Interviewer: The target is the flagellar protein FlgN from Desulfobacter: MTTEIFEVKQAIENLNDLTEAHINAFDNQALPDIDNQTASRTRAFSKIKESVDKLMQEMGEVEKEDTIREIQEEIVPAVKELMSQNIRLESKIREHKSQLEASMKRLNSGRKAINGYGATALIGQQFNKVIATTN

The starting design is a 70-residue minibinder: MFEDLSEEEKEEFKKLIKQKRKVGRSGPVNLIRKMMLEILLKFAEAGGDKEAKKILKKEWEKVKKIPLEI

Predicted structure:
Amino acid sequence: MTTEIFEVKQAIENLNDLTEAHINAFDNQALPDIDNQTASRTRAFSKIKESVDKLMQEMGEVEKEDTIREIQEEIVPAVKELMSQNIRLESKIREHKSQLEASMKRLNSGRKAINGYGATALIGQQFNKVIATTN
Amino acid sequence: MFEDLSEEEKEEFKKLIKQKRKVGRSGPVNLIRKMMLEILLKFAEAGGDKEAKKILKKEWEKVKKIPLEI
Repeated sequence: MTTEIFEVKQAIENLNDLTEAHINAFDNQALPDIDNQTASRTRAFSKIKESVDKLMQEMGEVEKEDTIREIQEEIVPAVKELMSQNIRLESKIREHKSQLEASMKRLNSGRKAINGYGATALIGQQFNKVIATTN
Repeated sequence: MFEDLSEEEKEEFKKLIKQKRKVGRSGPVNLIRKMMLEILLKFAEAGGDKEAKKILKKEWEKVKKIPLEI
């Protein structure tokens, strides 16, 4: 594995780890710091882009076939994993947006304490999960 | 409706609006998605993988239409 391929792989794994941490933050914090999350991922991606540009610039005609094979074996799987994690992050952000909208509606309508804070919906959601797992 | 809220509730509502504005643009996630597709395209082109390139270009056309919020 060349130094350039190793650098690309490490940069991608760093962003993947960061993305996982940001996904978990939505489970652990009511109002995760979106600006800091975005800035951190943008900086991490800039390092990926820089390392990919260096790899592509230094890839010579000699042994190009071996380099492409190593990219396919080492880098492409890491990119696919990162893309999968980014889809998970998108789902978490979408869920967070819905929760924010619901909270604003409750404050605006004064319904914050009316119906037991969604206990019935929570029970129904857990019930559906149990049914799905027992099949 | 806003005038019916306590000062504490008004502050909470302001926090929620600010947070919603930050997450409502698709920008935080879509930027990374676009950049990853661009990288995969570079690799497919370098490797001469015409089928991968075709699939990735199709995905890129879908994603590039999604605006990056400012």

Where does it sit?

Designer: Its first helix lies along the target's helices. Binder F13 and L16 rest against target M104, binder Q19 hydrogen-bonds to target H96 and the backbone of P32, and binder K20 and K22 form salt bridges with target E101 and D35. Farther along, the binder's stretch from I32 to F43 covers a hydrophobic surface that includes target F45, V52, V79 and M83. All the structures and outcomes here are computed, and it would take experiments to confirm them.

Interviewer: Round 1 makes the binder mutations L16R and L37M. What happens?

Designer: The variant is far inferior by the score, so the starting design stays. Binder L16 originally lies against target S103 and M104, and binder L37 against target M83. The variant cannot be placed reliably, leaving no new contacts to examine. A charged arginine may suit the first site poorly, but the two mutations are not separated.

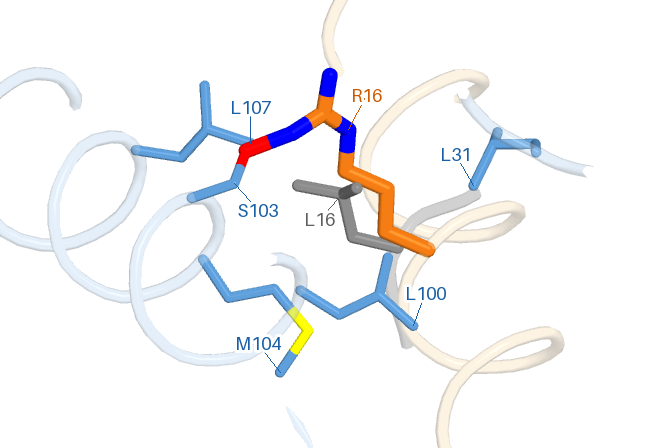
Binder L16R near target S103, M104 and L107, with the old side chain gray, the new one orange and target residues blue. Throughout, dashed lines are the polar contacts of just the one model drawn; the text goes by what most predictions agree on, which may be fewer bonds.

Interviewer: What about M36H and L40A in round 2?

Designer: That pair is inferior by the score and is dropped. Binder M36 touches target F45, L82 and M83, whereas histidine touches target L15 and F45. Shortening binder L40 to alanine keeps target V79 but gives up M83. Binder V29 also loses its backbone hydrogen bond to target N86. Poorer coverage of the hydrophobic surface is a plausible cause.

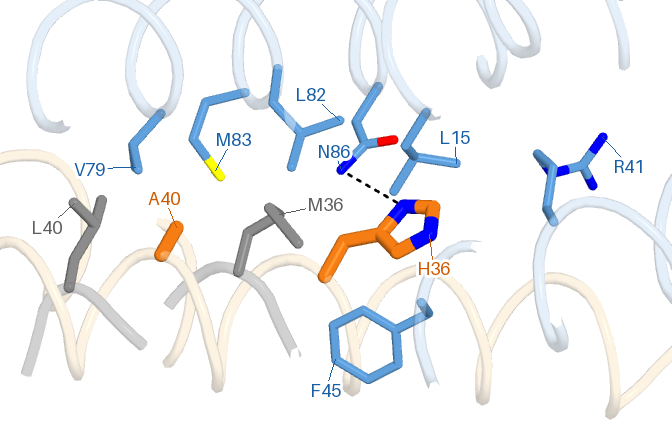
Binder M36H and L40A with target L15, F45, V79, L82 and M83.

Interviewer: Round 3 brings M1G and R33Q. How do they fare?

Designer: The result is superior by the score and becomes the best design so far. Binder position 1, in a loop, only grazes target N108 either way. Binder R33 hardly reaches target N86 and E90, while glutamine settles against target M83 and N86 and hydrogen-bonds to the latter. The binder's terminal I70 also picks up target I93 and R94, though some hydrophobic contacts disappear elsewhere. The new hydrogen bond may help, but neither mutation is tested alone.

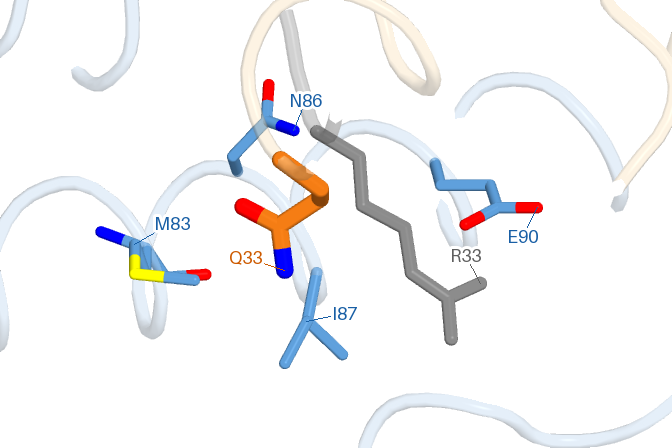
Binder R33Q with target M83, N86, I87 and E90.

Interviewer: And L16W with K22G, in round 4?

Designer: By the score, this is far inferior, and neither is kept. Binder L16 contacts target S103 and M104 beforehand, and binder K22 contacts target I34 and D35; afterward there is no trustworthy model of the complex. Tryptophan may be too bulky, and glycine both removes a side chain and tends to destabilize a helix.

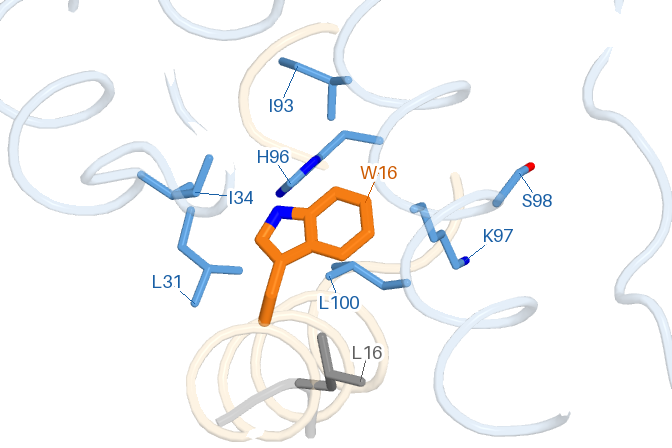
Binder L16W, laid onto the earlier design's pose, with target L31, I34, H96, K97 and L100.

Interviewer: Round 5 combines K42R and I70F. What is the outcome?

Designer: It is superior by the score, and both carry forward. Binder R42 keeps the lysine's contact with target M56 and adds a salt bridge to target D53. At the binder's tail, F70 retains contact with target I93 and R94 and a backbone hydrogen bond to target K97, while also reaching target E90. Arginine's reach and the ring's broader surface could both contribute.

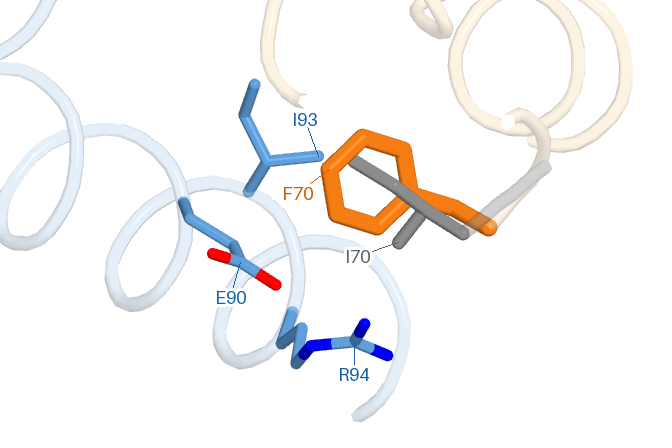
Binder I70F with target E90, I93 and R94.

Interviewer: How do R25H and F70H do in round 6?

Designer: They are inferior by the score and are set aside. Binder R25 forms a salt bridge with target D35, but the shorter, mostly neutral histidine finds no stable partner. Binder H70 gives up the phenylalanine's contacts with target E90, I93 and R94 and only brushes target K97. Either loss could matter.

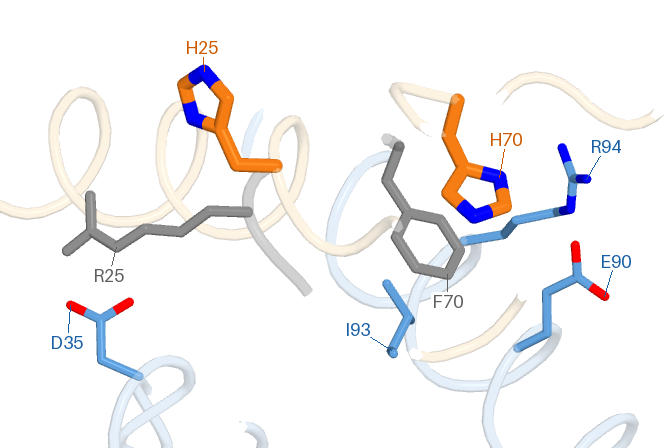
Binder F70H and R25H with target D35, E90, I93 and R94.

Interviewer: Round 7 tries I32N and M35W. What comes of that?

Designer: The variant is about level by the score, so the round 5 design stays. Both binder positions still touch target F45, although position 32 loses target L15. Elsewhere, binder M36 trades target I48 for N86, and other contacts slip. These two positions seem tolerant of changes in polarity and size, at least together.

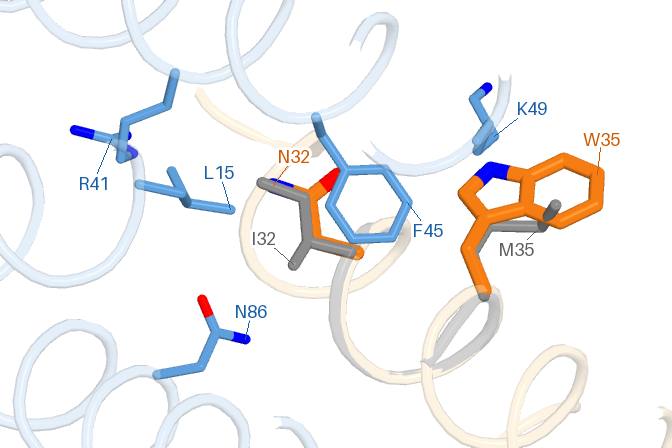
Binder I32N and M35W with target L15, R41, F45, K49 and N86.

Interviewer: What does F13Y do in round 8?

Designer: It leaves the score essentially unchanged and is not adopted. The binder's tyrosine keeps the ring's contacts with target M104 and L107 and adds a hydrogen bond to target N108. That bond may merely replace one with water, which would explain why an extra contact brings no clear gain.

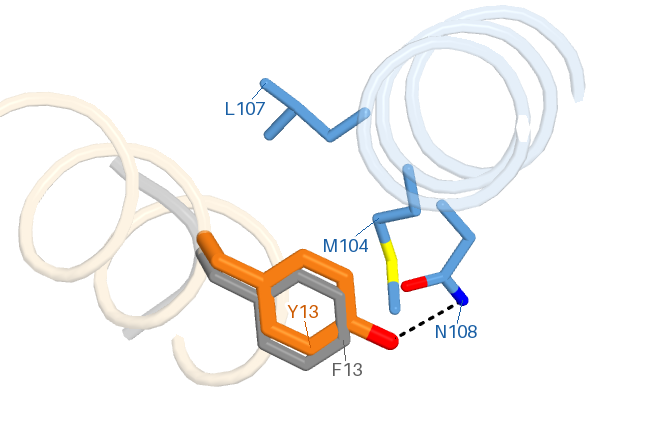
Binder F13Y with target M104, L107 and N108.

Interviewer: Round 9 pairs E12A with L16I. How does it compare?

Designer: It is comparable by the score, and the best design so far stands. Binder position 12 is marginal to the interface with either residue. Binder I16 keeps target M104 and exchanges target S103 for L100, while binder K20 loses its salt bridge to target E101. Set beside the arginine and tryptophan variants, this suggests that position 16 accepts a hydrophobic side chain of about leucine's size.

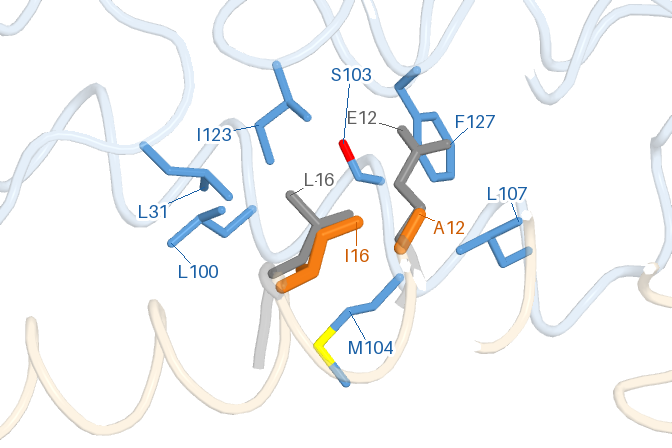
Binder L16I and E12A with target L100, S103, M104, L107 and F127.

Interviewer: And round 10, with E9D and F70L?

Designer: That combination is inferior by the score and is discarded. Binder position 9 touches target L107 with either acid. Binder L70 still meets target E90 and I93, but loses target R94 and the backbone hydrogen bond to target K97. As in round 6, the tail may prefer phenylalanine, though a second mutation again clouds the comparison.

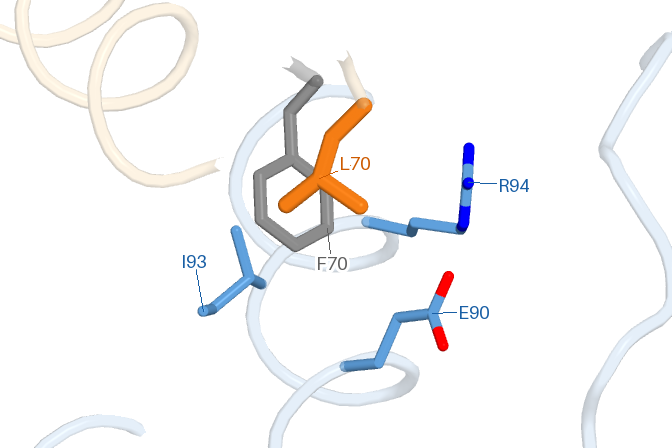
Binder F70L with target E90, I93 and R94.

Interviewer: Round 11 puts F13Y together with G47V. What happens?

Designer: By the score it is inferior, so neither stays. Binder Y13 keeps target M104 and L107, this time without the hydrogen bond. Binder V47 rests against target I68, which glycine scarcely reaches, and binder A46 gains target M56 and M59. Those added contacts do not explain the decline. Since F13Y alone is neutral, suspicion falls on G47V: the loop may need glycine's backbone freedom.

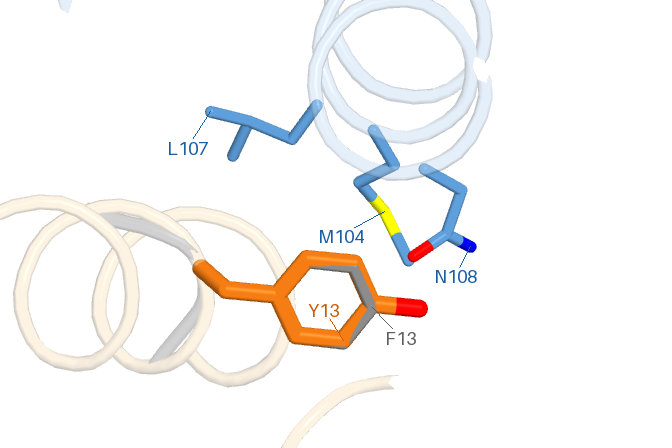
Binder F13Y beside target M104, L107 and N108.

Interviewer: What about Q19R and Q33M in round 12?

Designer: These are far inferior by the score and are rejected. Binder R19 still lies against target L31, H96 and L100, but lacks glutamine's hydrogen bonds to target H96 and the P32 backbone. Binder M33 touches target M83, N86 and I87, but loses the hydrogen bonds to target N86 and the M83 backbone. Both sites keep contact while losing an amide that can donate and accept hydrogen bonds, which is probably the cost.

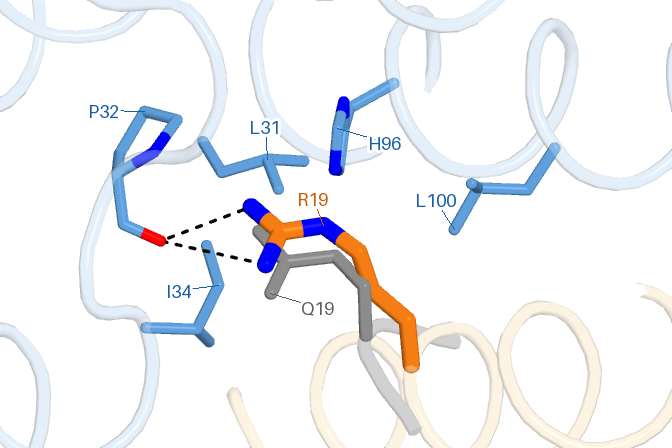
Binder Q19R with target L31, P32, I34, H96 and L100.

Interviewer: Round 13 makes just Q19N. How does that fare?

Designer: It is far inferior by the score, so glutamine remains. Binder N19 still touches target L31 and L100 and hydrogen-bonds to target H96, but no longer packs against that histidine or bonds to the target's P32 backbone. Asparagine has the same amide on a chain one carbon shorter, so reach appears to matter as well as chemistry.

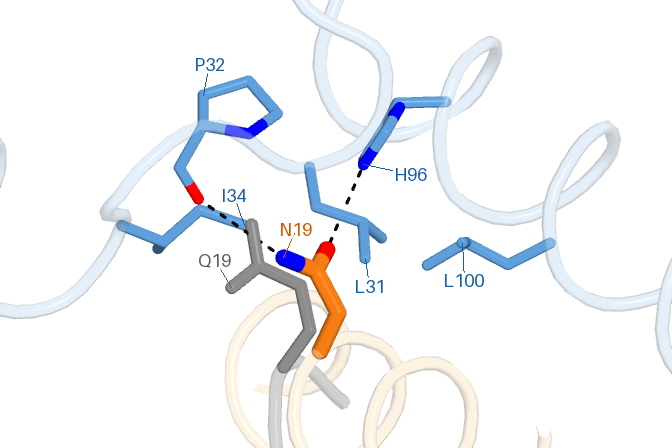
Binder Q19N with target L31, P32, I34, H96 and L100.

Interviewer: Round 14 introduces R25I and P28F. What is the result?

Designer: The pair is inferior by the score and is not kept. Binder I25 loses arginine's salt bridge to target D35 and makes no lasting contact. Binder F28 extends proline's contact with target T38 to R41 and T42, and binder K22 now pairs with target D35. These gains apparently fall short. Both variants lacking R25 do worse, which hints at its value without isolating it.

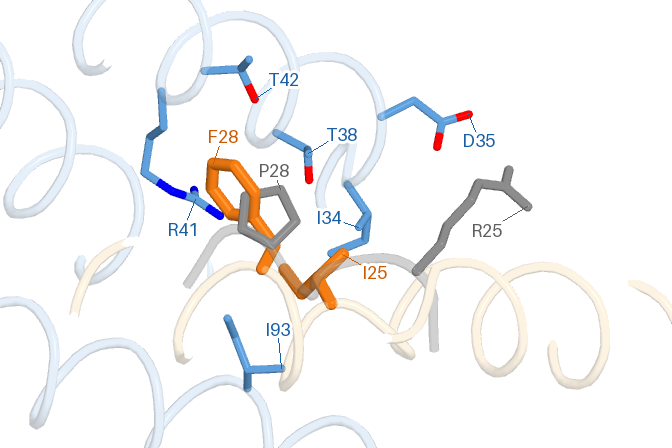
Binder P28F and R25I with target D35, T38, R41 and T42.

Interviewer: What does F43L do in round 15?

Designer: It is far superior by the score and becomes the best design so far. Binder F43 contacts target V52, L55, M56, I71 and I75, whereas leucine only skims target M56, and the binder shifts its pose. Binder S26 and V29 now meet target T38, and binder N30 hydrogen-bonds to target R41. Meanwhile binder P28 leaves target T38, and binder V29 leaves target N86 and L89. Leucine's own contacts cannot explain the gain; perhaps the large ring holds the binder in a less favorable arrangement.

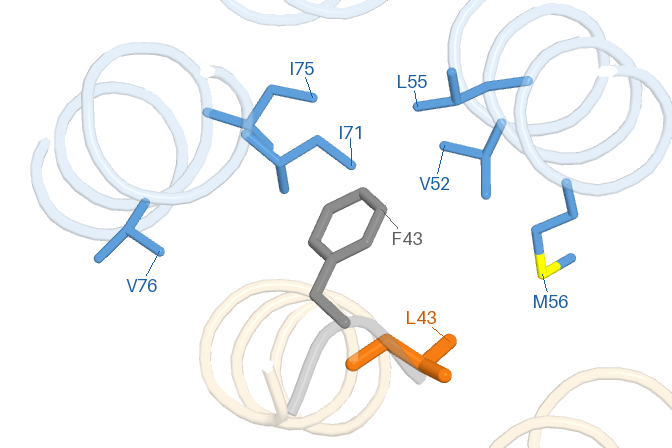
Binder F43L with target V52, L55, M56, I71, I75 and V76.

Interviewer: Round 16 applies F13Y and Q19N to that design. How do they do?

Designer: Together they are inferior by the score and are dropped. Binder Y13 touches target M104 and L107, just as phenylalanine does. Binder N19 keeps target L31 and L100 but loses target I34, H96 and both hydrogen bonds. Binder N30 also loses its bond to target R41. Given the earlier single mutations, Q19N is the likelier cause.

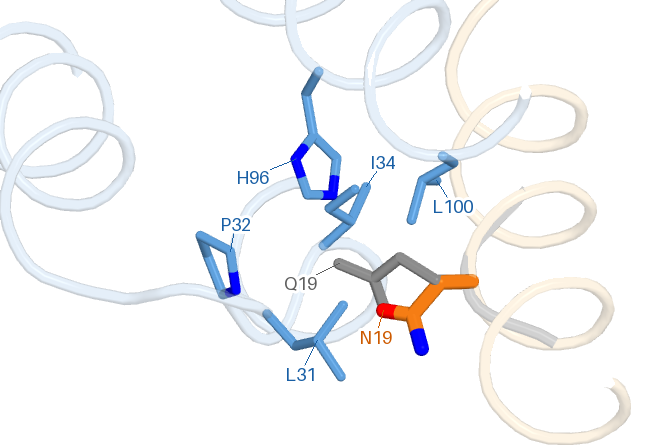
Binder Q19N among target L31, P32, I34, H96 and L100.

Interviewer: And Q19N by itself, in round 17?

Designer: That is far inferior by the score and is not adopted. Binder N19 is again left with only target L31 and L100, without glutamine's hydrogen bonds. Farther away, binder N30, L41 and E45 lose their links to target R41, V76 and Q72, respectively. Glutamine is thus favored in both poses. The contacts at position 13 do not explain why the drop is smaller alongside F13Y.

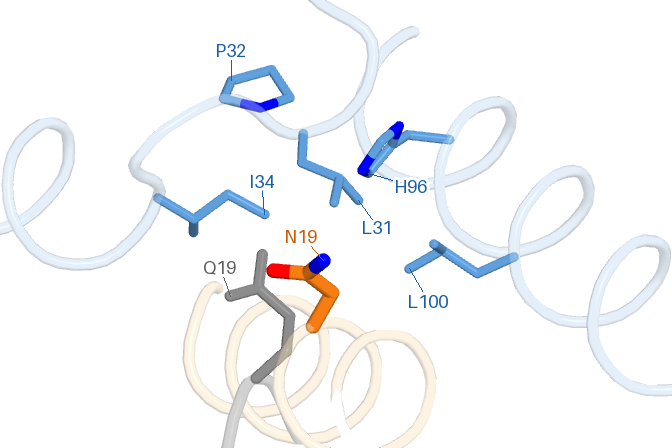
Binder Q19N beside target L31, P32, I34, H96 and L100.

Interviewer: Which design is best overall?

Designer: The round 15 design, which carries M1G, R33Q, K42R, F43L and I70F: GFEDLSEEEKEEFKKLIKQKRKVGRSGPVNLIQKMMLEILLRLAEAGGDKEAKKILKKEWEKVKKIPLEF

It is far superior to the start by the score, and its interface is predicted with confidence. Several binder residues have new partners in the shifted pose. Binder Q33 hydrogen-bonds to target T42 and touches target F45, and binder F70 lies against target D35, T38 and A39. Binder R42 is no longer among the main contacts, while the binder's second helix takes part.

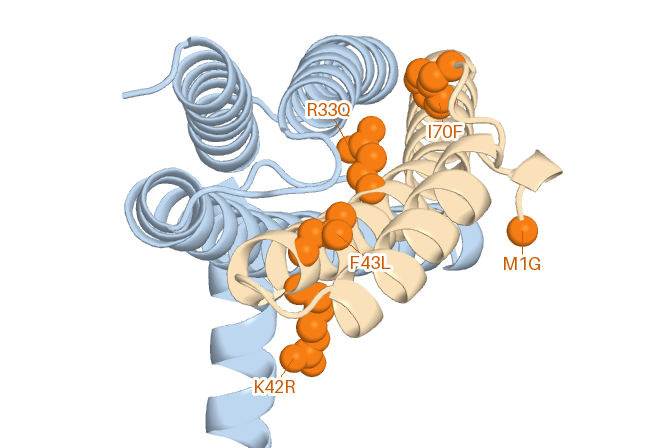
The whole final complex, with the target pale blue, the binder pale orange and side chains that differ from the start as orange spheres.

Interviewer: So what does this target want from a binder?

Designer: The predictions most clearly favor glutamine at binder position 19, long enough to bond with both target H96 and the P32 backbone. Nearby, against target M104, they favor leucine or isoleucine at 16 and accept phenylalanine or tyrosine at 13. Paired mutations give more tentative support to binder R25 opposite target D35, glutamine at 33 and phenylalanine at 70, though that evidence comes from the earlier pose.

In the final model, binder M36, L37, L40 and L41 cover the hydrophobic surface around target F45, V79 and M83, while binder W60 and K64 engage target K49 and D53. At binder position 43, the predictions strongly prefer leucine to phenylalanine, despite its sparser contacts. They argue against shortening Q19 or removing its amide and, less certainly, against charge or great bulk at 16, glycine at 22 and valine in place of the loop's G47.